Q: The target is a bacterial cyclophilin-like fold protein: MTTTEQNNQTPITLTADGKTIPAELNNSRAARELISRLPYTVDLDRYDHDYCGVMDAPLAYDKQDLKNGWKNGEIAFAADGSYFAILYKDEEISAQFGNLVTLGELCQDPLVMETLPARISLTIDLN

The starting antibody Fv, numbered sequentially along each chain, is: VH: QVQLVQSGGGLVKPGGSLRLSCAASGFFSNPPEYSWIRQAPGKGLEWVSDIRDRRDKREYADFVKGRLTISRDNVKNSMYLHMNSLRVEDTAVYYCARWIFGKPVWGQGTLVTVSA VL: EIVMTQSPGTLSLSPGETATLSCRASQMEDPYDVAWYQQRRGQAPRLLIYGIDLPKTDTPDRFRGSGSGTDFILTISRLEPEDFAVYYCQYYDGGPLTFGQGTKLEIK

Modelled complex:
């Protein structure tokens, strides 16, 4: 029992606007569904707290994985609208937002997202 | 944090027209998605129409199809219900709702009265 | 089409008591969501519970949602005077929003 393996986390790369951003996905049902669709491209727009866009089809998820709020750097699926989101700021006021399933997180300072254009085509792929 | 303010509405005769407005303010986290829900006097809530995030995908309850049209103006953060060929049974308080990651924020309601 | 049936239609109780409100779906399409709303007289509906049992941050802890299969429950413990209102359940699976007909919780 000496080592907690990070093999529950799947390394991925996020590519947009010529930038490559390292990230990882967790082992939730929703994250495994996303992994099965890689490489995957989603169009995202910048909002006040995140980049967000509609996926082609919803991810299957376990209802117990739904939560309020986020931590900055979180990659999430918002079940009601089939949204893929990268929540990169304002975690301190995030509890008012819900219906989120955590997929994973950025492996880099979340503020890297502020260097991207307001509209991006994000390609998600295995590392 | 998100607030909706409604306007429009009033008294019209059967066959008449109205435009209801719903203006959103605050901080947003997802593409705009709106609903219209109505409540006739003394009755329950009834779904009327949705407009979803991309490409103005629009859905309508069967009882309003062809008479009511939902639209939005994303620059003004506003949503509208264009009502035509109104009938007495359309008399209700009309609520707009904006969906923020599955949680609705409701407007205050706008009364539409259709009577001869 | 999904139909949500609420019971009872009216529930008469006193402050301090516990209210149990039921909602049954005629069927369900996975994935789905069930929410509960409170509507006080003259006001717009207010969301209390979504995701079957997940409260909004500002929902008092005396409100609890539960459910399995097609049966869903809103429980309100230690009723306060402001809790006497109409309650609606609402179903959503990506199609039309479907509301129950409401349960009126009135003071005895």
């Amino acid at each position: 029992m000496t080592t907690t393996e990070q093999n529950n986390q799947t390394p991925i790369t996020l590519t947009a606007d010529g930038k490559t951003i390292p990230a990882e996905l967790n082992n939730s049902r929703a994250a495994r569904e996303l992994i099965s669709r890689l490489p995957y491209t989603v169009d995202l727009d910048r909002y006040d707290h995140d980049y967000c866009g509609v996926m082609d089809a919803p991810l299957a998820y376990d209802k117990q994985d739904l939560k309020n709020g986020w931590k900055n750097g979180e990659i999430a699926f918002a079940a009601d609208g089939s949204y893929f989101a990268i929540l990169y700021k304002d975690e301190e006021i995030s509890a008012q937002f819900g219906n989120l399933v955590t997929l994973g997180e950025l492996c880099q300072d979340p503020l890297v997202m502020e260097t991207l254009p307001a509209r991006i085509s994000l390609t998600i792929d295995l590392n | 944090q998100v607030q909706l303010v409604q306007s429009g509405g009033g008294l019209v005769k059967p066959g008449g027209s109205l435009r209801l407005s719903c203006a959103a303010s605050g901080f947003f986290s997802n593409p705009p998605e709106y609903s219209w829900i109505r409540q006739a006097p003394g009755k329950g809530l009834e779904w009327v129409s949705d407009i979803r995030d991309r490409r103005d995908k629009r859905e309508y309850a069967d009882f309003v199809k062809g008479r009511l049209t939902i639209s939005r103006d994303n620059v003004k953060n506003s949503m509208y219900l264009h009502m035509n060929s109104l009938r007495v049974e359309d008399t209700a308080v009309y609520y707009c709702a904006r969906w923020i990651f599955g949680k609705p924020v409701w407007g205050q309601g706008t009364l539409v009265t259709v009577s001869a | 089409e999904i139909v949500m049936t609420q019971s009872p239609g009216t529930l008469s109780l006193s402050p301090g008591e516990t209210a149990t409100l039921s909602c049954r779906a005629s069927q369900m399409e996975d994935p789905y969501d069930v929410a509960w709303y409170q509507q006080r007289r003259g006001q717009a509906p207010r969301l209390l519970i979504y995701g079957i049992d997940l409260p909004k941050t500002d929902t008092p802890d005396r409100f609890r949602g539960s459910g399995s299969g097609t049966d869903f429950i809103l429980t309100i413990s230690r009723l306060e005077p402001e809790d006497f209102a109409v309650y609606y359940c609402q179903y959503y699976d990506g199609g039309p929003l479907t509301f129950g007909q409401g349960t009126k919780l009135e003071i005895k």

A: All structures and binding effects here are computed, so however plausible, none is a measurement.

Q: What does heavy-chain K103→N do?

A: The predicted effect is positive. In CDR-H3, lysine hydrogen-bonded to the backbone of target Q96 and lay against F97 and G98. Asparagine bonds to the G98 backbone instead, while light-chain K56 takes over at Q96. A short polar side chain seems to suit this loop's exposed backbone. This variant becomes the incumbent, the best design so far.

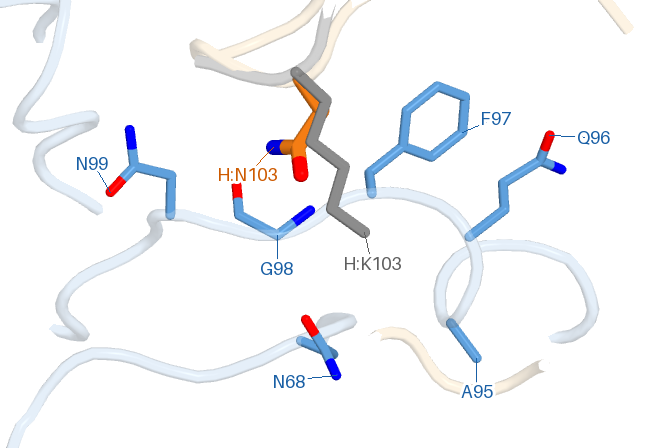
Heavy-chain K103→N near target Q96, F97 and G98, with the old side chain gray, the new one orange and target residues blue. Throughout, dashed lines are the polar contacts of just the one model drawn; the text follows the consensus of the predictions, so the two can differ.

Q: What about heavy-chain P31→L and N103→H with light-chain Y32→Q and K56→N?

A: The modelled interaction gets much weaker, and the incumbent stays. Heavy-chain P31 rested on target Y47 and Y83, and N103 bonded to G98. Light-chain K56 bonded to Q96, while Y32 had no stable contact. The variant has no reliable placement, so no single mutation can be blamed.

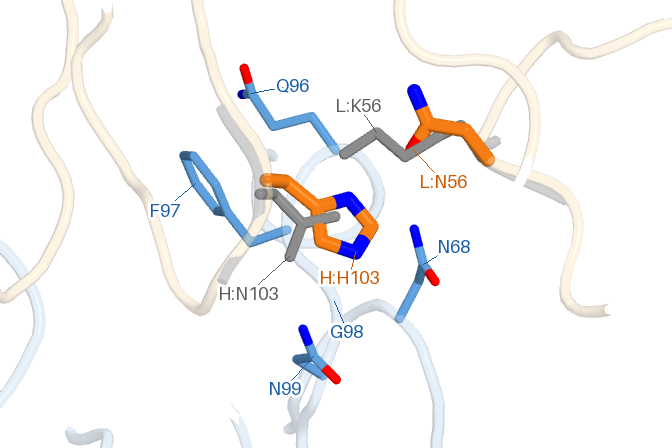
Heavy-chain N103→H and light-chain K56→N beside target N68, Q96 and G98.

Q: And heavy-chain F101→V with light-chain Y50→R and L54→Y?

A: That is predicted to be strongly deleterious and is dropped. Heavy-chain F101 nestled against target A78, Y83 and L100, a largely nonpolar patch that valine may be too small to fill. Light-chain Y50, a framework residue, bonded to target N68 and the K67 and N99 backbones, and L54 touched L66. No dependable complex emerges to show new contacts.

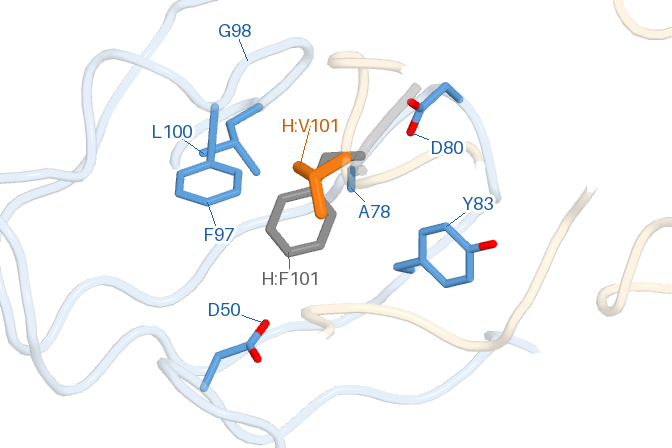
Heavy-chain F101→V among target A78, Y83 and L100.

Q: How do heavy-chain E33→Q and light-chain G51→V fare?

A: The modelled interaction gets stronger, and both are kept. In CDR-H1, glutamine preserves the hydrogen bond to target Y83 without placing a negative charge beside D80. In CDR-L2, valine packs against target K63 and L66, where glycine only grazed L66. Either relieved repulsion or added packing could account for the gain.

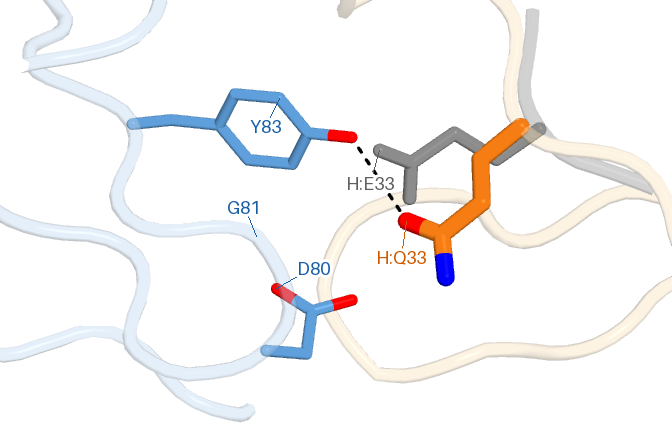
Heavy-chain E33→Q next to target D80 and Y83.

Q: What happens with heavy-chain F27→Y, F28→Y and F101→I plus light-chain Y50→N?

A: The predicted effect is strongly negative, so nothing carries forward. Heavy-chain F27 and the F28 backbone engaged target D48, F101 sat among C52, A78, Y83, F97 and L100, and light-chain Y50 bonded to N68 and N99. Shrinking the last two rings may be the cause, but the binder's position is too uncertain to tell.

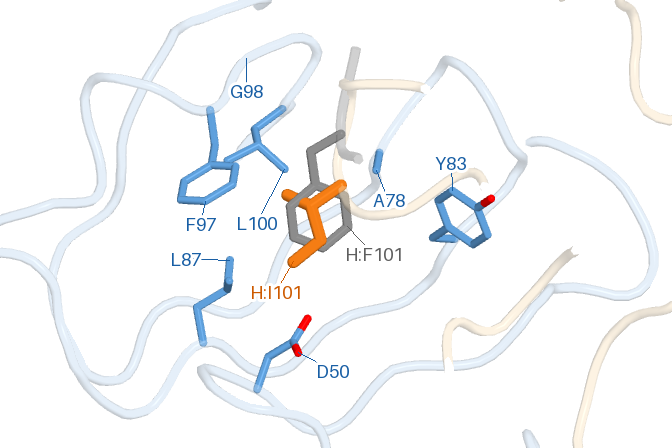
Heavy-chain F101→I with target A78, Y83, F97 and L100.

Q: Suppose the heavy chain takes S29→F, N30→P, Q33→R and R54→A?

A: The modelled interaction weakens sharply, and the incumbent holds. Phenylalanine reaches target F97, where serine only skimmed the surface. However, heavy-chain positions 30 and 33 lose their hydrogen bonds to target Y83, and position 54 its salt bridge to D45. The backbone pairing of heavy-chain F28 with target D48 also goes, perhaps because proline reshapes CDR-H1.

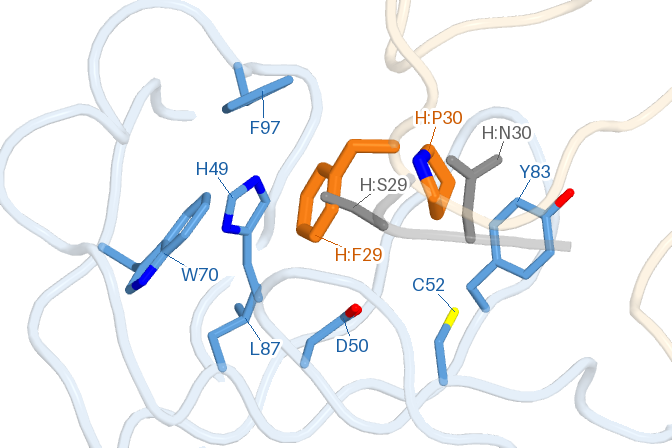
Heavy-chain S29→F and N30→P near target C52, Y83 and F97.

Q: What of heavy-chain R54→S and R55→D with light-chain K56→M?

A: The set is predicted to be beneficial and is adopted. In CDR-H2, serine gives up the salt bridge to target D45, but escapes the like charge of R119 and settles against V54. Heavy-chain position 55 has no lasting contact either way, and light-chain position 56 still just brushes target Q96. Heavy-chain F101 regains a backbone bond to target N99. These contacts only partly explain the gain.

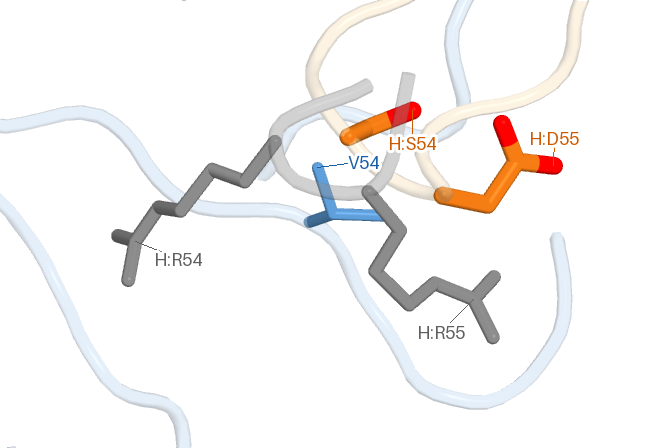
Heavy-chain R54→S and R55→D by target V54, with the old binder laid onto the new pose.

Q: How about heavy-chain F101→N with light-chain Y50→F and D53→T?

A: The predicted effect is heavily negative, with no trustworthy pose, and the incumbent remains. Asparagine puts a polar group where heavy-chain F101 met target A78, Y83 and L100. In the light chain, phenylalanine lacks the hydroxyl to bond with target N68, and threonine lacks the charge that paired with K63. Any of these could matter.

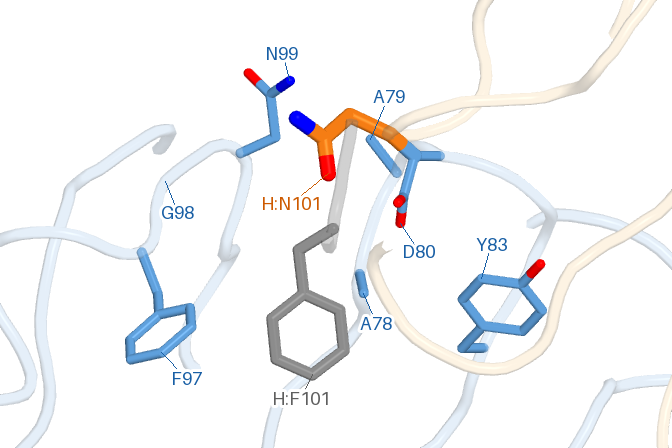
Heavy-chain F101→N near target A78, Y83 and N99.

Q: And heavy-chain F27→K with light-chain Y50→H, V51→T and L54→I?

A: Here the modelled interaction strengthens, giving a new incumbent. Lysine lies against target D48 and now H49 too, and its charge may suit that acidic loop. Histidine keeps the bond to target N68 and the packing on N99, so a polar ring can apparently stand in for tyrosine. Threonine still meets target K63 and L66, while isoleucine touches L66 more lightly than leucine did.

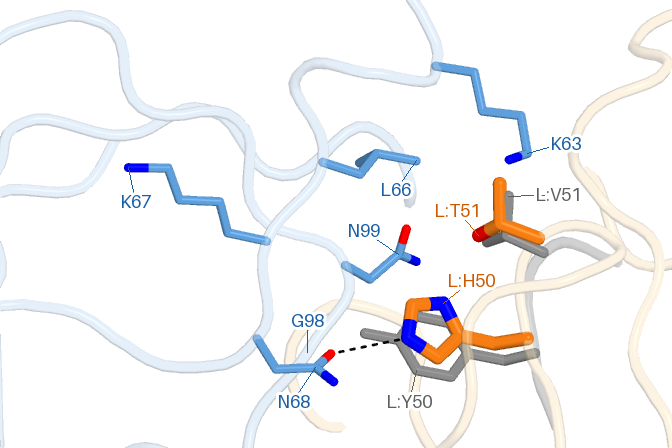
Light-chain Y50→H and V51→T beside target K63, L66, N68 and N99.

Q: What follows from heavy-chain S29→Y with light-chain H50→Y and P55→R?

A: The predicted effect is positive, and all are retained. Where serine made only glancing contact, heavy-chain Y29 packs against target D50, W70, D90 and F97 and hydrogen-bonds to D90. A ring with a polar tip plausibly fits this mixed aromatic and acidic site. Heavy-chain K27 also gains a salt bridge to target D90. The restored light-chain Y50 adds packing on target G98 and a bond to the N99 backbone, while R55 keeps proline's backbone bond to N68. The credit cannot be divided among them.

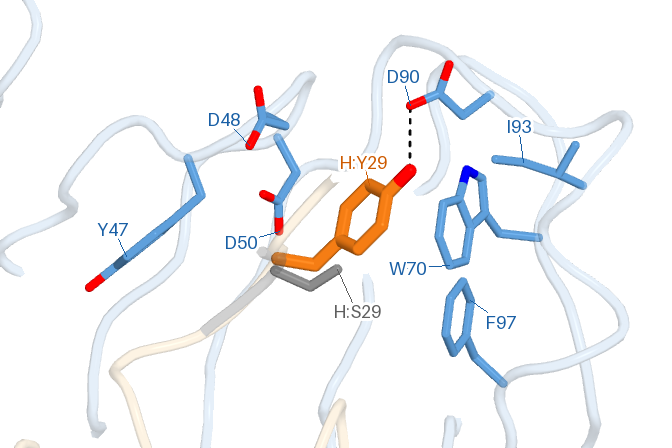
Heavy-chain S29→Y among target D50, W70, D90 and F97.

Q: What do heavy-chain F28→N, G102→D and N103→T do together?

A: They are predicted to be highly deleterious and are set aside. Heavy-chain positions 28 and 103 keep their bonds to target D48 and G98. Aspartate, replacing a glycine that hardly touched the target, bonds to the D80 backbone but brings like charges together. Heavy-chain Y29 also slips off target D50 and W70. Repulsion is a likely contributor, though it is not isolated.

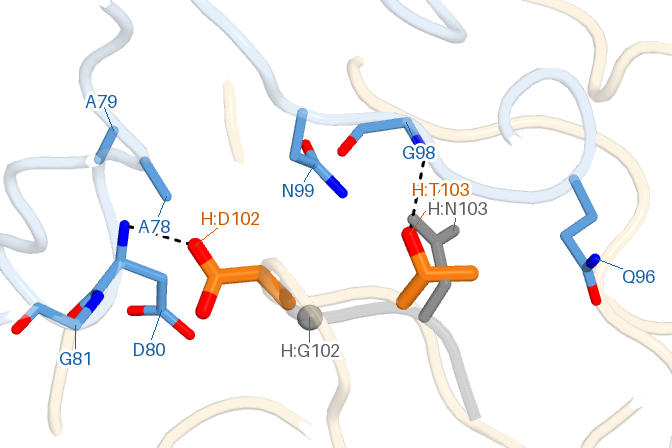
Heavy-chain G102→D and N103→T near target D80, G98 and N99.

Q: What about heavy-chain Y29→R, F101→Q and G102→L with light-chain Y32→M?

A: The modelled interaction gets far weaker, so the incumbent stands. The heavy chain loses the rings that met target W70 and F97 and the patch around L100, and gains bulk near D80. The light chain loses the ring against target K63. Lost aromatic packing is a reasonable guess, but no credible pose is available to confirm it.

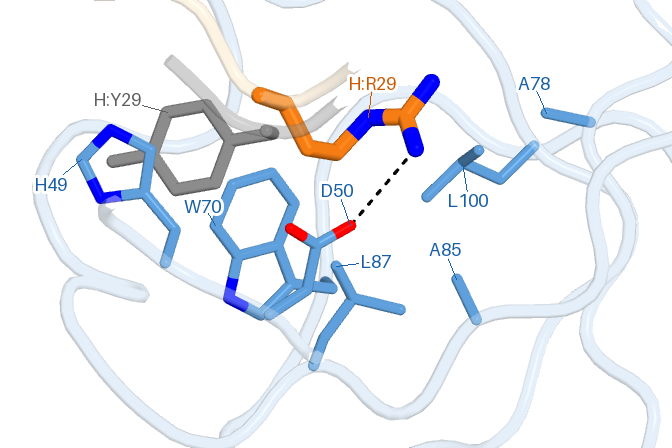
Heavy-chain Y29→R with target D50, W70 and L87.

Q: And heavy-chain N103→Y with light-chain Y32→S?

A: The predicted effect is steeply negative, and neither is kept. Heavy-chain N103 fitted against target F97 and G98, bonding to the latter, and tyrosine may be too bulky there. Serine, meanwhile, may fall short of target K63. The binder no longer settles convincingly, leaving both explanations open.

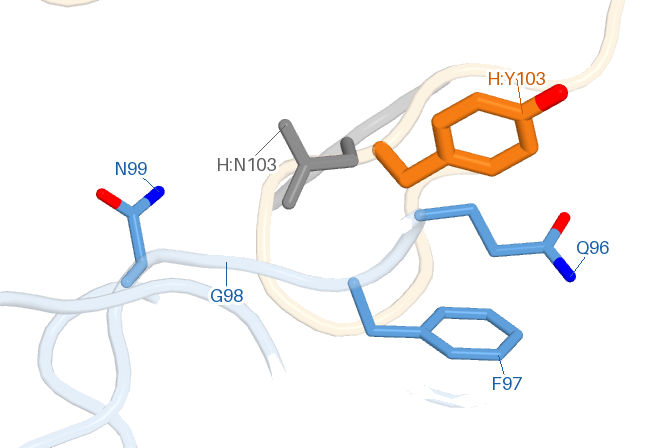
Heavy-chain N103→Y beside target Q96, F97 and G98.

Q: How does heavy-chain G102→H do with light-chain Y50→F and Y92→H?

A: The combination is predicted to be severely deleterious, with no well-defined complex, and is discarded. Light-chain Y50 bonded to target N68 and N99, which a ring without its hydroxyl cannot do. Heavy-chain G102 and light-chain Y92 only grazed target D80, though histidine may crowd the space that glycine left.

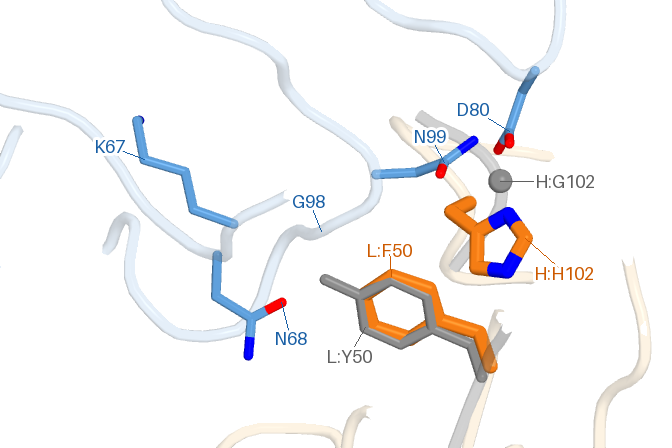
Light-chain Y50→F and heavy-chain G102→H near target N68, D80 and N99.

Q: What comes of heavy-chain Y29→W and F101→I with light-chain Y50→G and D53→G?

A: The modelled interaction becomes much weaker, and the incumbent is unchanged. The glycines strip away the side chains that bonded to target N68 and K63. Tryptophan lacks tyrosine's hydroxyl for target D90, and isoleucine lacks a ring for the L100 patch. With the pose unresolved, tryptophan cannot be judged separately.

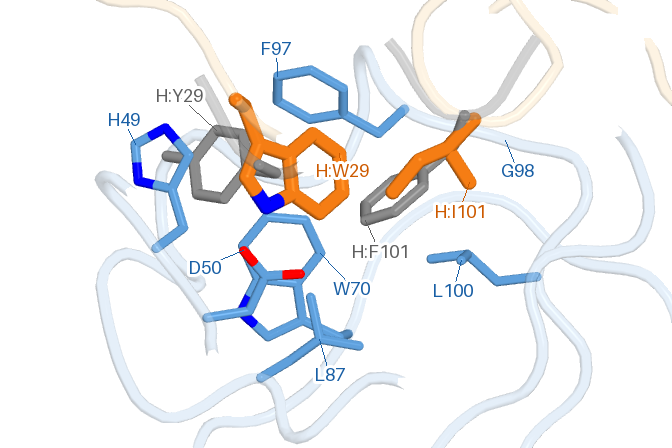
Heavy-chain Y29→W and F101→I among target W70, L87, F97 and L100.

Q: And heavy-chain F28→T, Y29→G, N30→P and I100→H?

A: The predicted effect is negative, so these are not adopted. Histidine keeps isoleucine's contact with target F97 and adds a bond to D50, and threonine and glycine both bond to D48. But the backbone pairing with D48 goes, along with tyrosine's packing around W70, asparagine's contact with Y83, and the salt bridge from heavy-chain K27 to target D90. The new bonds apparently do not make up for this.

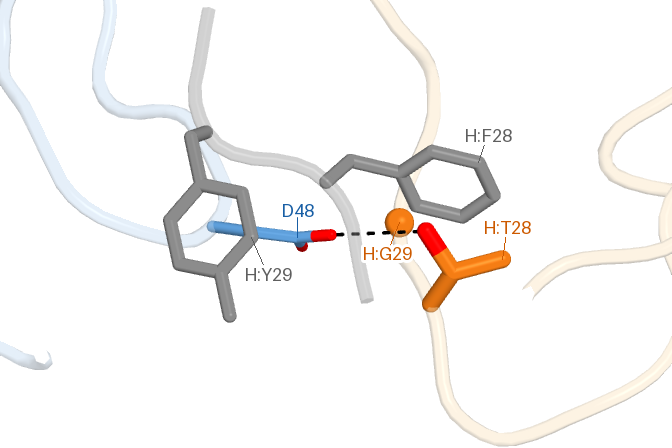
Heavy-chain Y29→G and F28→T by target D48, with the old binder laid onto the new pose.

Q: Which design is best overall?

A: The incumbent, which has a confidently modelled interface and is predicted to bind far better than the start. It carries heavy-chain F27→K, S29→Y, E33→Q, R54→S, R55→D and K103→N, and light-chain G51→T, L54→I, P55→R and K56→M.

Its sequence is: VH: QVQLVQSGGGLVKPGGSLRLSCAASGKFYNPPQYSWIRQAPGKGLEWVSDIRDSDDKREYADFVKGRLTISRDNVKNSMYLHMNSLRVEDTAVYYCARWIFGNPVWGQGTLVTVSA VL: EIVMTQSPGTLSLSPGETATLSCRASQMEDPYDVAWYQQRRGQAPRLLIYTIDIRMTDTPDRFRGSGSGTDFILTISRLEPEDFAVYYCQYYDGGPLTFGQGTKLEIK

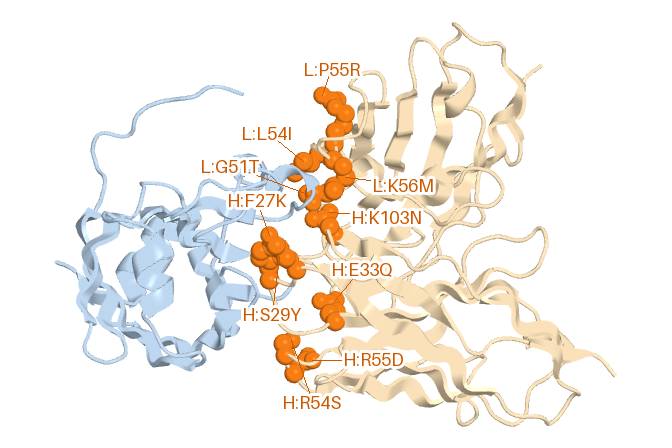
The whole final complex, with the target pale blue, the binder pale orange and side chains that differ from the start as orange spheres.

Q: What does this target want from a binder?

A: In the heavy chain, the predictions favor phenylalanine at 101 against target A78, Y83, L87 and L100, and tyrosine at 29 between W70, F97 and D90. They also favor lysine at 27 near target D90, backbone pairing from position 28 to D48, and a compact asparagine at 103 for the G98 backbone.

In the light chain, they favor a hydrogen-bonding ring at 50, tyrosine or histidine, facing target N68 and N99. Threonine or valine at 51 covers target K63 and L66, while light-chain Y32 and D53 give K63 packing and a counter-charge.

They argue against negative charge near target D80 and, in the heavy chain, against losing the ring at 101, proline at 30, replacing G102, or a ring at 103. Only K103→N is assessed alone, so the other preferences are inferences from combined mutations.